# Mutating a minibinder against the tail tube GTA-gp10-like protein

The target is the tail tube GTA-gp10-like protein.

Target sequence: MAIEEKPFPLDVNEARGEVALWVDDVPLVLAAEMGRLSAVSTRLQCKSLNDLFLRLSDVEAAATVAGIELLTVKGKPLEAITKLKLKHFGDCRVAFLAVLAHHFDGEDPGNVEAADKAA

Starting binder: SPTRRILRRALRRLRRAYERRERRFERSVRDGASDEAIQQERFNLQIIGILMPRIIRLLEEMR

Predicted structure:
């Protein structure tokens, strides 16, 4: 039986909503905790949390770079950004959708208003 | 594939979240929650409703 992908070299805590991402040869672990989402929203000057979610899921260039930098909890996001090309955006979209899905499923969204104000 | 597995898991999580939040929204309206709380739950449902079709489309493209 052949292995379809090379082993991922970082620990991924799925229970905490962590998601693996390769950018080129750089492994990253992403998580969409509310504080990190707020930081991305502030960096992008989003009008709302809804604006942030749509921009990440659309893999806009600025949102993708900010997402890699600020949502990475393990790995070297700045190195990944230097190697980021358009062909990598599909994998980024998958990772962003996965962290957002976990955010809605696993966490209490009680401070969404505070995140909107921070944008 | 690992990508397909990730997307299926994400879709399952969003479906669960949608069901839970839809019930919370219904309770909030029934119990007379503030306009702000009701609107926040509406926004959450709207976002999930946008994300799920995007995941479904990606999964169909990977057939």
């Amino acid at each position: 039986m052949a292995i379809e992908e090379k082993p991922f070299p970082l620990d991924v805590n799925e229970a905490r909503g962590e998601v693996a991402l390769w950018v080129d040869d750089v492994p990253l672990v992403l998580a969409a905790e509310m504080g990190r989402l707020s930081a991305v929203s502030t960096r992008l000057q989003c009008k709302s949390l809804n604006d942030l979610f749509l921009r990440l899921s659309d893999v806009e260039a600025a949102a993708t770079v900010a997402g890699i930098e600020l949502l990475t909890v393990k790995g070297k996001p700045l190195e990944a950004i230097t190697k980021l090309k358009l062909k990598h955006f599909g994998d980024c979209r998958v990772a962003f959708l996965a962290v957002l899905a976990h955010h809605f499923d696993g966490e209490d969204p009680g401070n969404v208003e505070a995140a909107d104000k921070a944008a | 594939s690992p990508t397909r597995r990730i997307l299926r898991r994400a879709l399952r999580r969003l479906r669960r979240a949608y069901e839970r939040r839809e019930r919370r929204f219904e309770r909030s309206v029934r119990d007379g929650a503030s306009d702000e709380a009701i609107q926040q739950e509406r926004f959450n449902l709207q976002i999930i409703g946008i994300l799920m079709p995007r995941i479904i489309r990606l999964l169909e493209e990977m057939r």

Every structure and outcome here comes from computational prediction, with nothing measured in a lab.

## 1. R24V

What happens when valine replaces R24 in the binder's first helix?

Result: R24V is predicted to destabilize the complex strongly. Neither side chain touches the target steadily, yet binder R13, R16 and R21 lose contacts with target A101, D105 and F104, respectively. Valine is a poor helix former and may disturb this stretch.

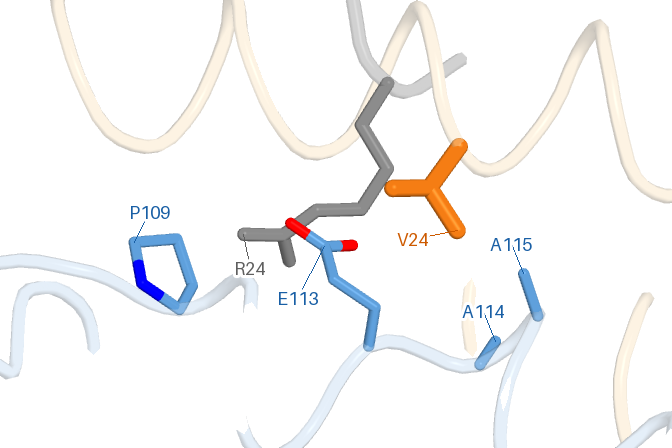
R24V, with the old side chain in gray, the new one in orange, and target P109, E113, A114 and A115 in blue. These views use one predicted model apiece and draw its polar contacts as dashes; the discussion ignores those that don't recur across predictions.

## 2. L45A

What about trimming L45, in the binder's second helix, to alanine?

Result: The prediction is a less stable complex. Position 45 has no lasting target contact in either form. Binder A17 slips off target D105, but the contacts offer no clear cause.

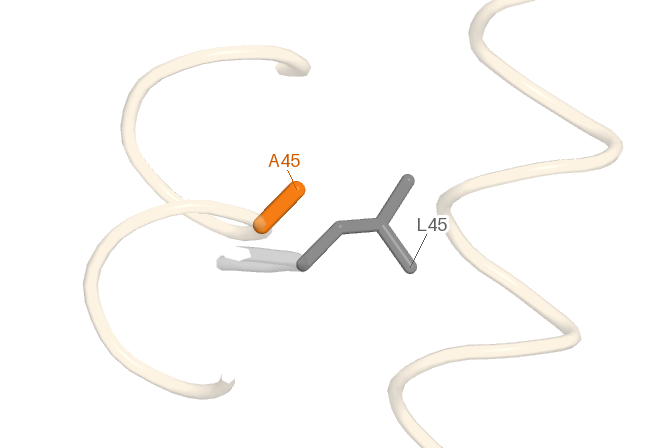
L45A, with no target residue near enough to draw.

## 3. R13Y/Q40N

How does the binder fare with tyrosine at 13 in helix 1 and asparagine at 40 in helix 2?

Result: This pair is predicted to destabilize the complex. Binder R13 lies against target A101, H102 and D105, whereas tyrosine keeps only D105. Position 40 stays off the interface, so the loss of arginine's reach is the likelier cause, though neither mutation is tested alone.

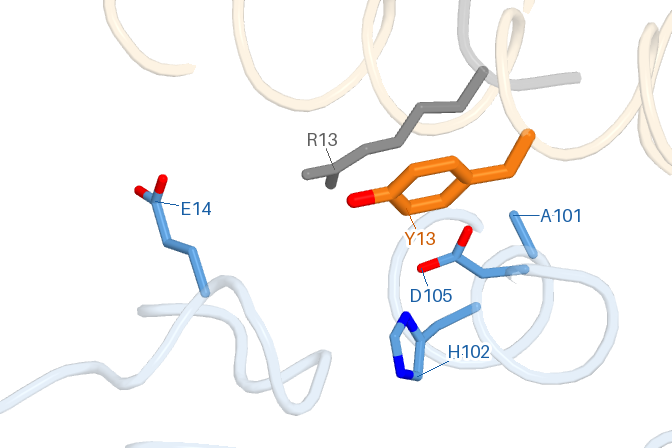
R13Y with target E14, A101, H102 and D105.

## 4. L51F/R54Q

What if the binder's second helix takes phenylalanine at 51 and glutamine at 54?

Result: Strong destabilization is predicted. Binder F51 keeps leucine's contacts with target L100 and F104 and adds F53, S57 and L97. Binder Q54 hydrogen-bonds to target R93 but gives up arginine's hydrogen bond to S57 and salt bridge with D58. Either crowding by the ring or the missing charge could be responsible.

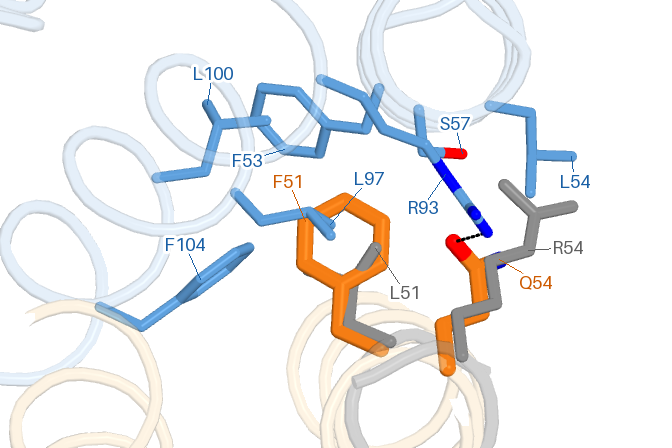
L51F/R54Q with target F53, L54, S57, R93, L97, L100 and F104.

## 5. I55V/M62L

Do two conservative mutations in the binder's second helix, I55V/M62L, matter?

Result: Together they are predicted to stabilize the complex, and this mutant becomes the best design so far. Binder V55 touches target L97 as isoleucine did, while position 62 remains without a steady partner. Binder I6 gains target V19, and binder L14 leaves target F104. The helices may settle differently, but neither mutation can be credited alone.

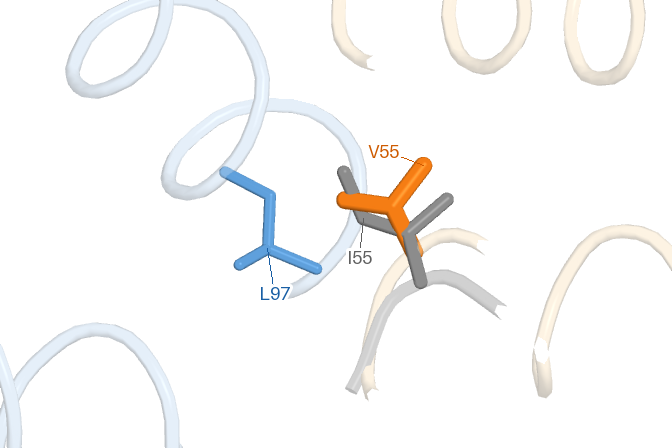
I55V beside target L97.

## 6. E19N

With I55V/M62L carried forward, what does asparagine do at binder position 19?

Result: Predicted stability is essentially unchanged, and the mutation is not kept. Neither residue at this helix 1 position engages the target, which may be why the charge is dispensable.

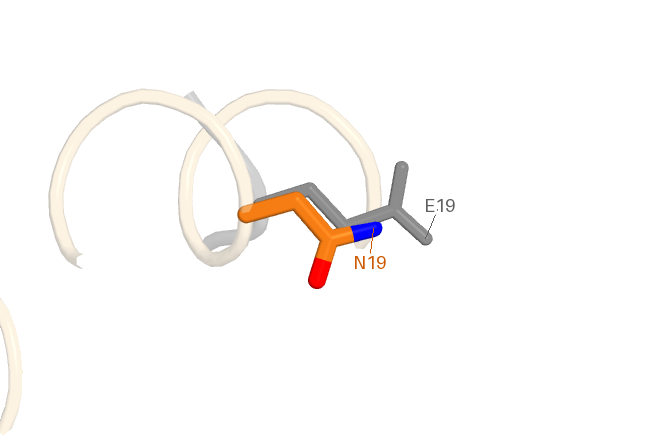
E19N, with no target residue within drawing range.

## 7. L7I/R54D

What follows from isoleucine at binder position 7 and aspartate at 54?

Result: The mutant is predicted to destabilize the complex severely. It cannot be placed reliably on the target, so its contacts are unknown. Previously, binder L7 rested on target V94 and binder R54 paired with target D58. Aspartate would plausibly repel D58, although L7I may also contribute.

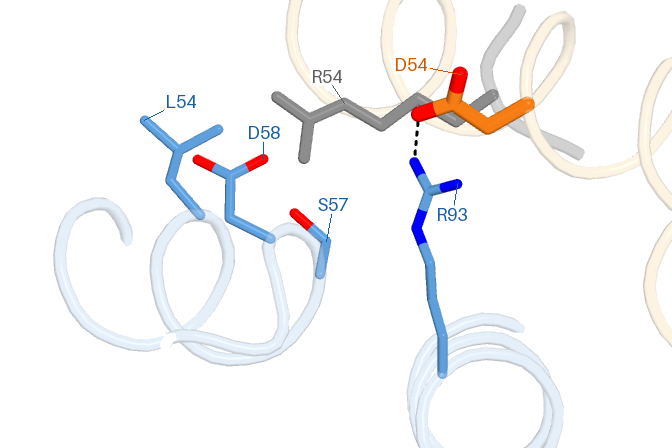
R54D with target L54, S57, D58 and R93.

## 8. R9Y

How does tyrosine compare with arginine at position 9 of the binder's first helix?

Result: The modelled complex is far less stable. Binder R9 forms a salt bridge with E14 in a target loop, which tyrosine only grazes. Binder R13 also loses its hydrogen bond to that residue's backbone, and binder I6 leaves target V19. The cost may lie in this wider disturbance.

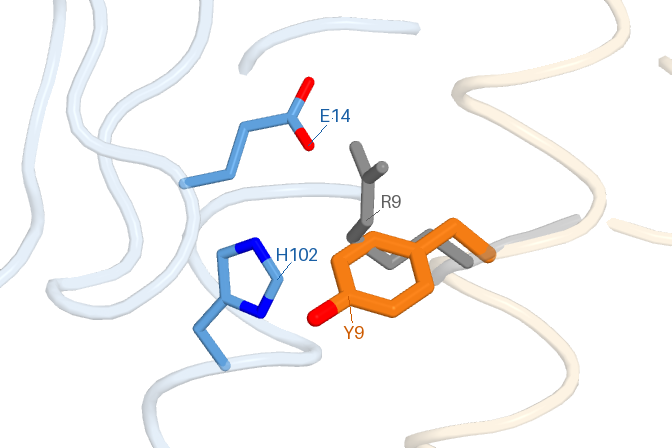
R9Y with target E14 and H102.

## 9. A10P

What does proline do in place of binder A10, within helix 1?

Result: A10P is predicted to destabilize the complex greatly. Proline still meets target A98, but the binder shifts, losing helix 1 contacts with target E14 and V19 while helix 2 gains others. Proline lacks the backbone hydrogen that a helix needs, so distortion is a likely cause.

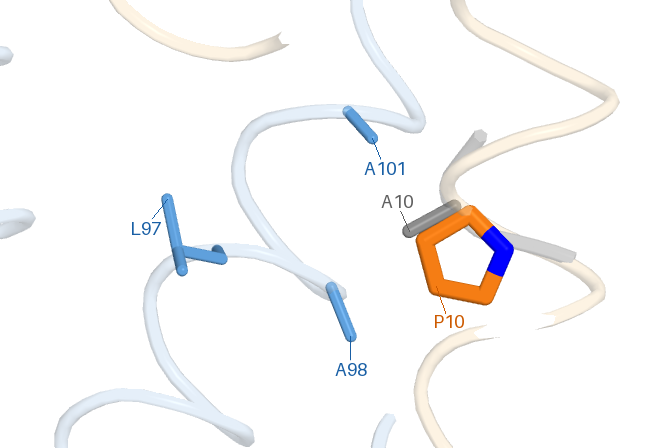
A10P with target L97, A98 and A101.

## 10. I48Y

And tyrosine in place of I48, in the binder's second helix?

Result: A large loss of stability is predicted. Both side chains lie against target F104, but binder P2, R5 and I6 now part from target E5, E14 and V19, respectively. The larger ring may pry the start of helix 1 away.

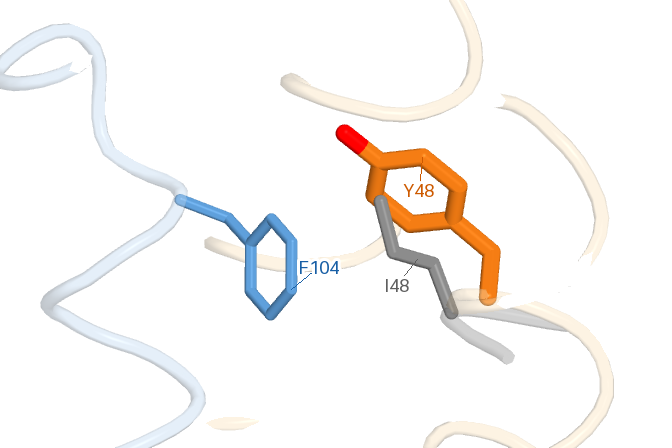
I48Y beside target F104.

## 11. R20F/L51D

What if the binder trades a charge for a ring at 20 and gains a charge at 51?

Result: The combination is predicted to destabilize the complex sharply, and no dependable binding arrangement emerges. Beforehand, binder R20 only brushes target D105, G106 and D108, while binder L51 sits against target F104. Burying aspartate there is probably costly, though its effect is not separated from that of R20F.

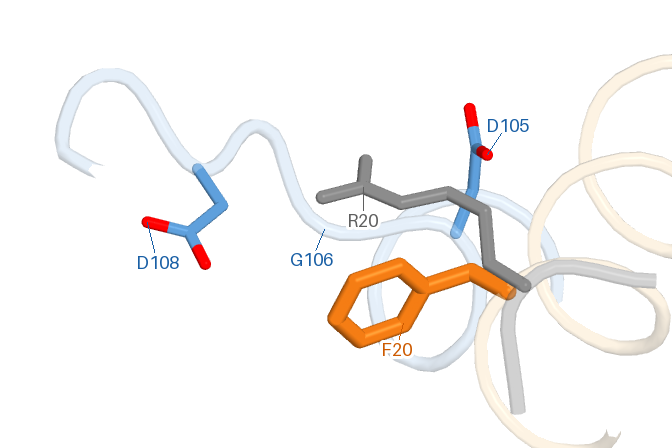
R20F, laid onto the earlier design's pose, with target D105, G106 and D108.

## 12. L7I/R21A

How does the binder's first helix respond to isoleucine at 7 with alanine at 21?

Result: The computed complex is much less stable. Binder I7 retains target V94, but A21 cannot make arginine's hydrogen bond to the backbone of target F104. Binder A10 also loses target A98. The missing bond may matter, but both mutants containing L7I fare badly, so the blame stays unresolved.

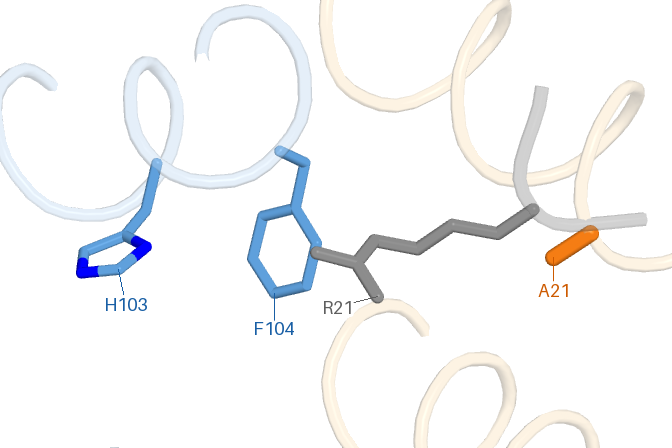
R21A with target H103 and F104.

## 13. L51G

What happens when binder L51 alone becomes glycine?

Result: L51G is predicted to destabilize the complex heavily, leaving the binder's placement uncertain. Glycine has no side chain to replace leucine against target F104, and it also loosens helices. Position 51 appears to need a nonpolar side chain that supports the helix.

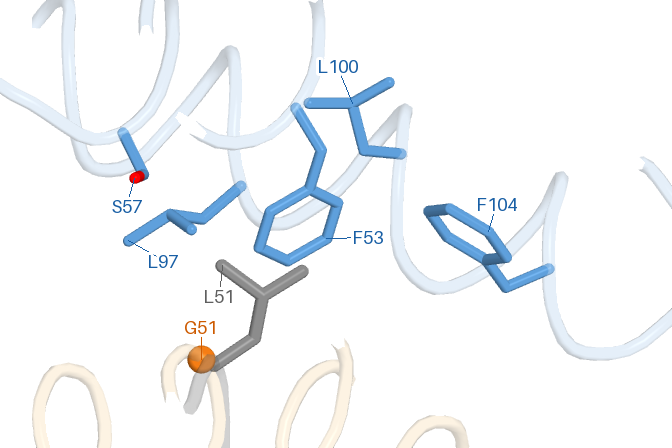
L51G with target F53, S57, L97, L100 and F104.

## 14. P2R/R9H

What comes of arginine at 2 and histidine at 9 in the binder's first helix?

Result: Predicted stability holds about level, and the pair is not adopted. Binder P2 rests on target E5, whereas R2 only skims that area. Binder H9 loses the salt bridge with target E14, suggesting that the bridge is not essential, unless R2 compensates.

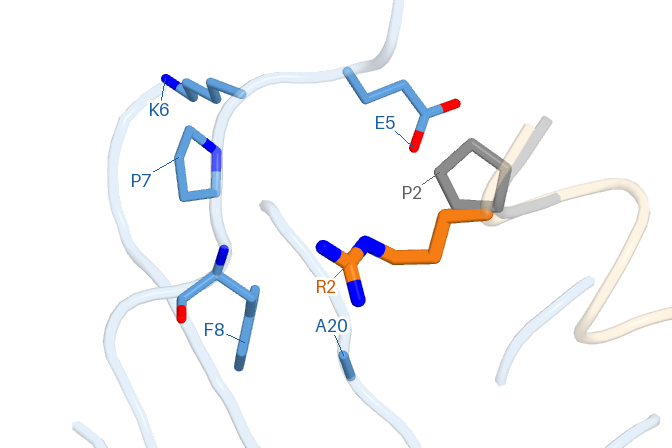
P2R with target E5, K6, P7, F8 and A20.

## 15. L14F

How does phenylalanine compare with leucine at position 14 of the binder's first helix?

Result: L14F is predicted to stabilize the complex and joins I55V/M62L in the best design so far. Leucine touches target A101, and the ring reaches L100 as well. Fuller coverage of this nonpolar patch may outweigh the contacts lost between binder P2 and target E5, and between binder L51 and target F104.

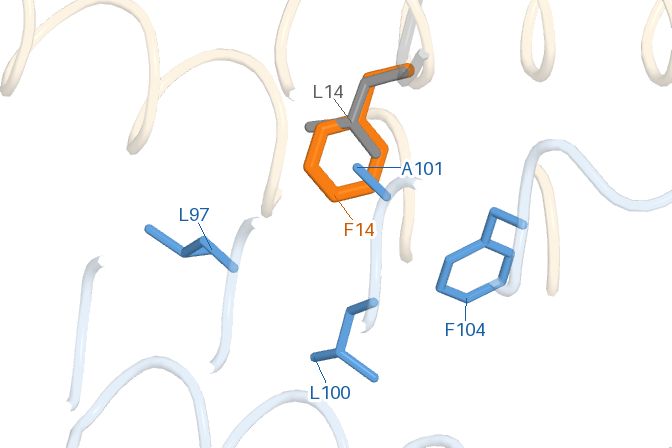
L14F with target L97, L100, A101 and F104.

## 16. R9Q/L58F

What about glutamine at binder position 9, with phenylalanine at 58 in helix 2?

Result: This mutant is predicted to destabilize the complex substantially. Binder Q9 drops the salt bridge with target E14. Binder F58 presses on target G90, R93 and V94, where leucine scarcely reached R93 and L97, and binder I47 and L51 lose target L54 and L97, respectively. The ring may wedge helix 2 away, but R9Q could share responsibility.

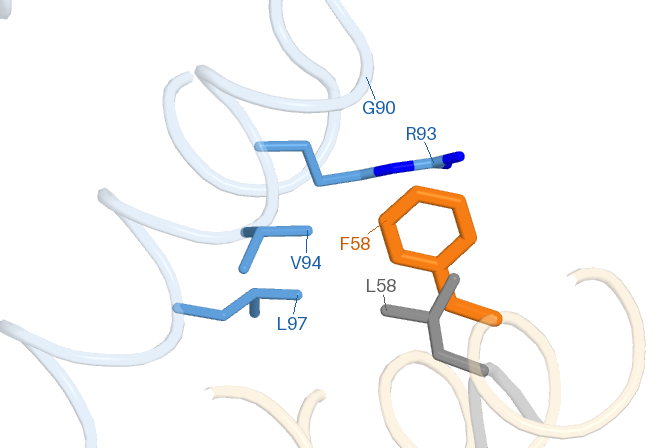
L58F with target G90, R93, V94 and L97.

## 17. R27E

Does reversing the charge at position 27 of the binder's first helix matter?

Result: R27E is predicted to leave stability much as it is, and is not retained. Neither side chain has a steady target partner, consistent with a position outside the interface.

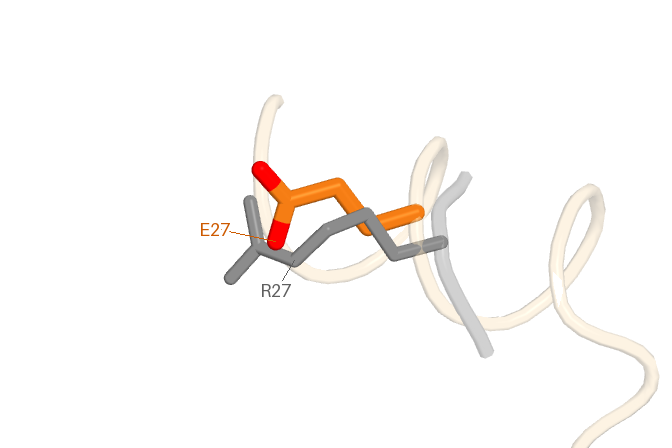
R27E, with no target residue close enough to show.

## The best design

The overall best design carries L14F/I55V/M62L. Its interface is modelled with confidence, and its complex is predicted to be far more stable than the starting one.

Final binder: SPTRRILRRALRRFRRAYERRERRFERSVRDGASDEAIQQERFNLQIIGILMPRVIRLLEELR

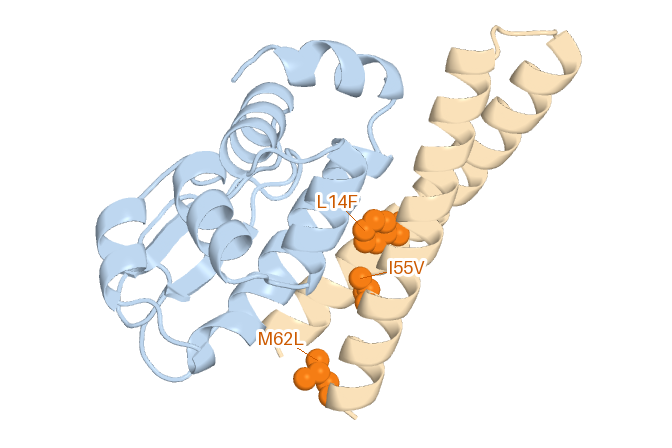
The whole final complex, with the target in pale blue, the binder in pale orange and the mutated side chains as orange spheres.

## What does this target want?

The predictions favor a closely fitted nonpolar core. In helix 1, binder I6 and L7 cover target V94, a small A10 meets target A98, and an aromatic F14 spans target L100 and A101. In helix 2, aliphatic side chains suit: binder I47 and I48 against target F104, and binder L51 and V55 against target L97.

Around that core, they favor arginines facing acidic groups and exposed backbone. Binder R13, R16, R20 and R21 gather around target F104 and D105, while binder R54 engages target S57 and D58. Of these, R13, R20, R21 and R54 change only in double mutants and R16 never changes, so their individual importance is inferred.

On the binder, the predictions disfavor proline at 10, glycine at 51, tyrosine at 9 or 48, and probably acids at 51 or 54. Added contacts are no guarantee of improvement, as the mutants with rings at 51 and 58 show. Away from the interface, positions 19 and 27 tolerate the mutations tried, but the predictions favor keeping R24 and L45.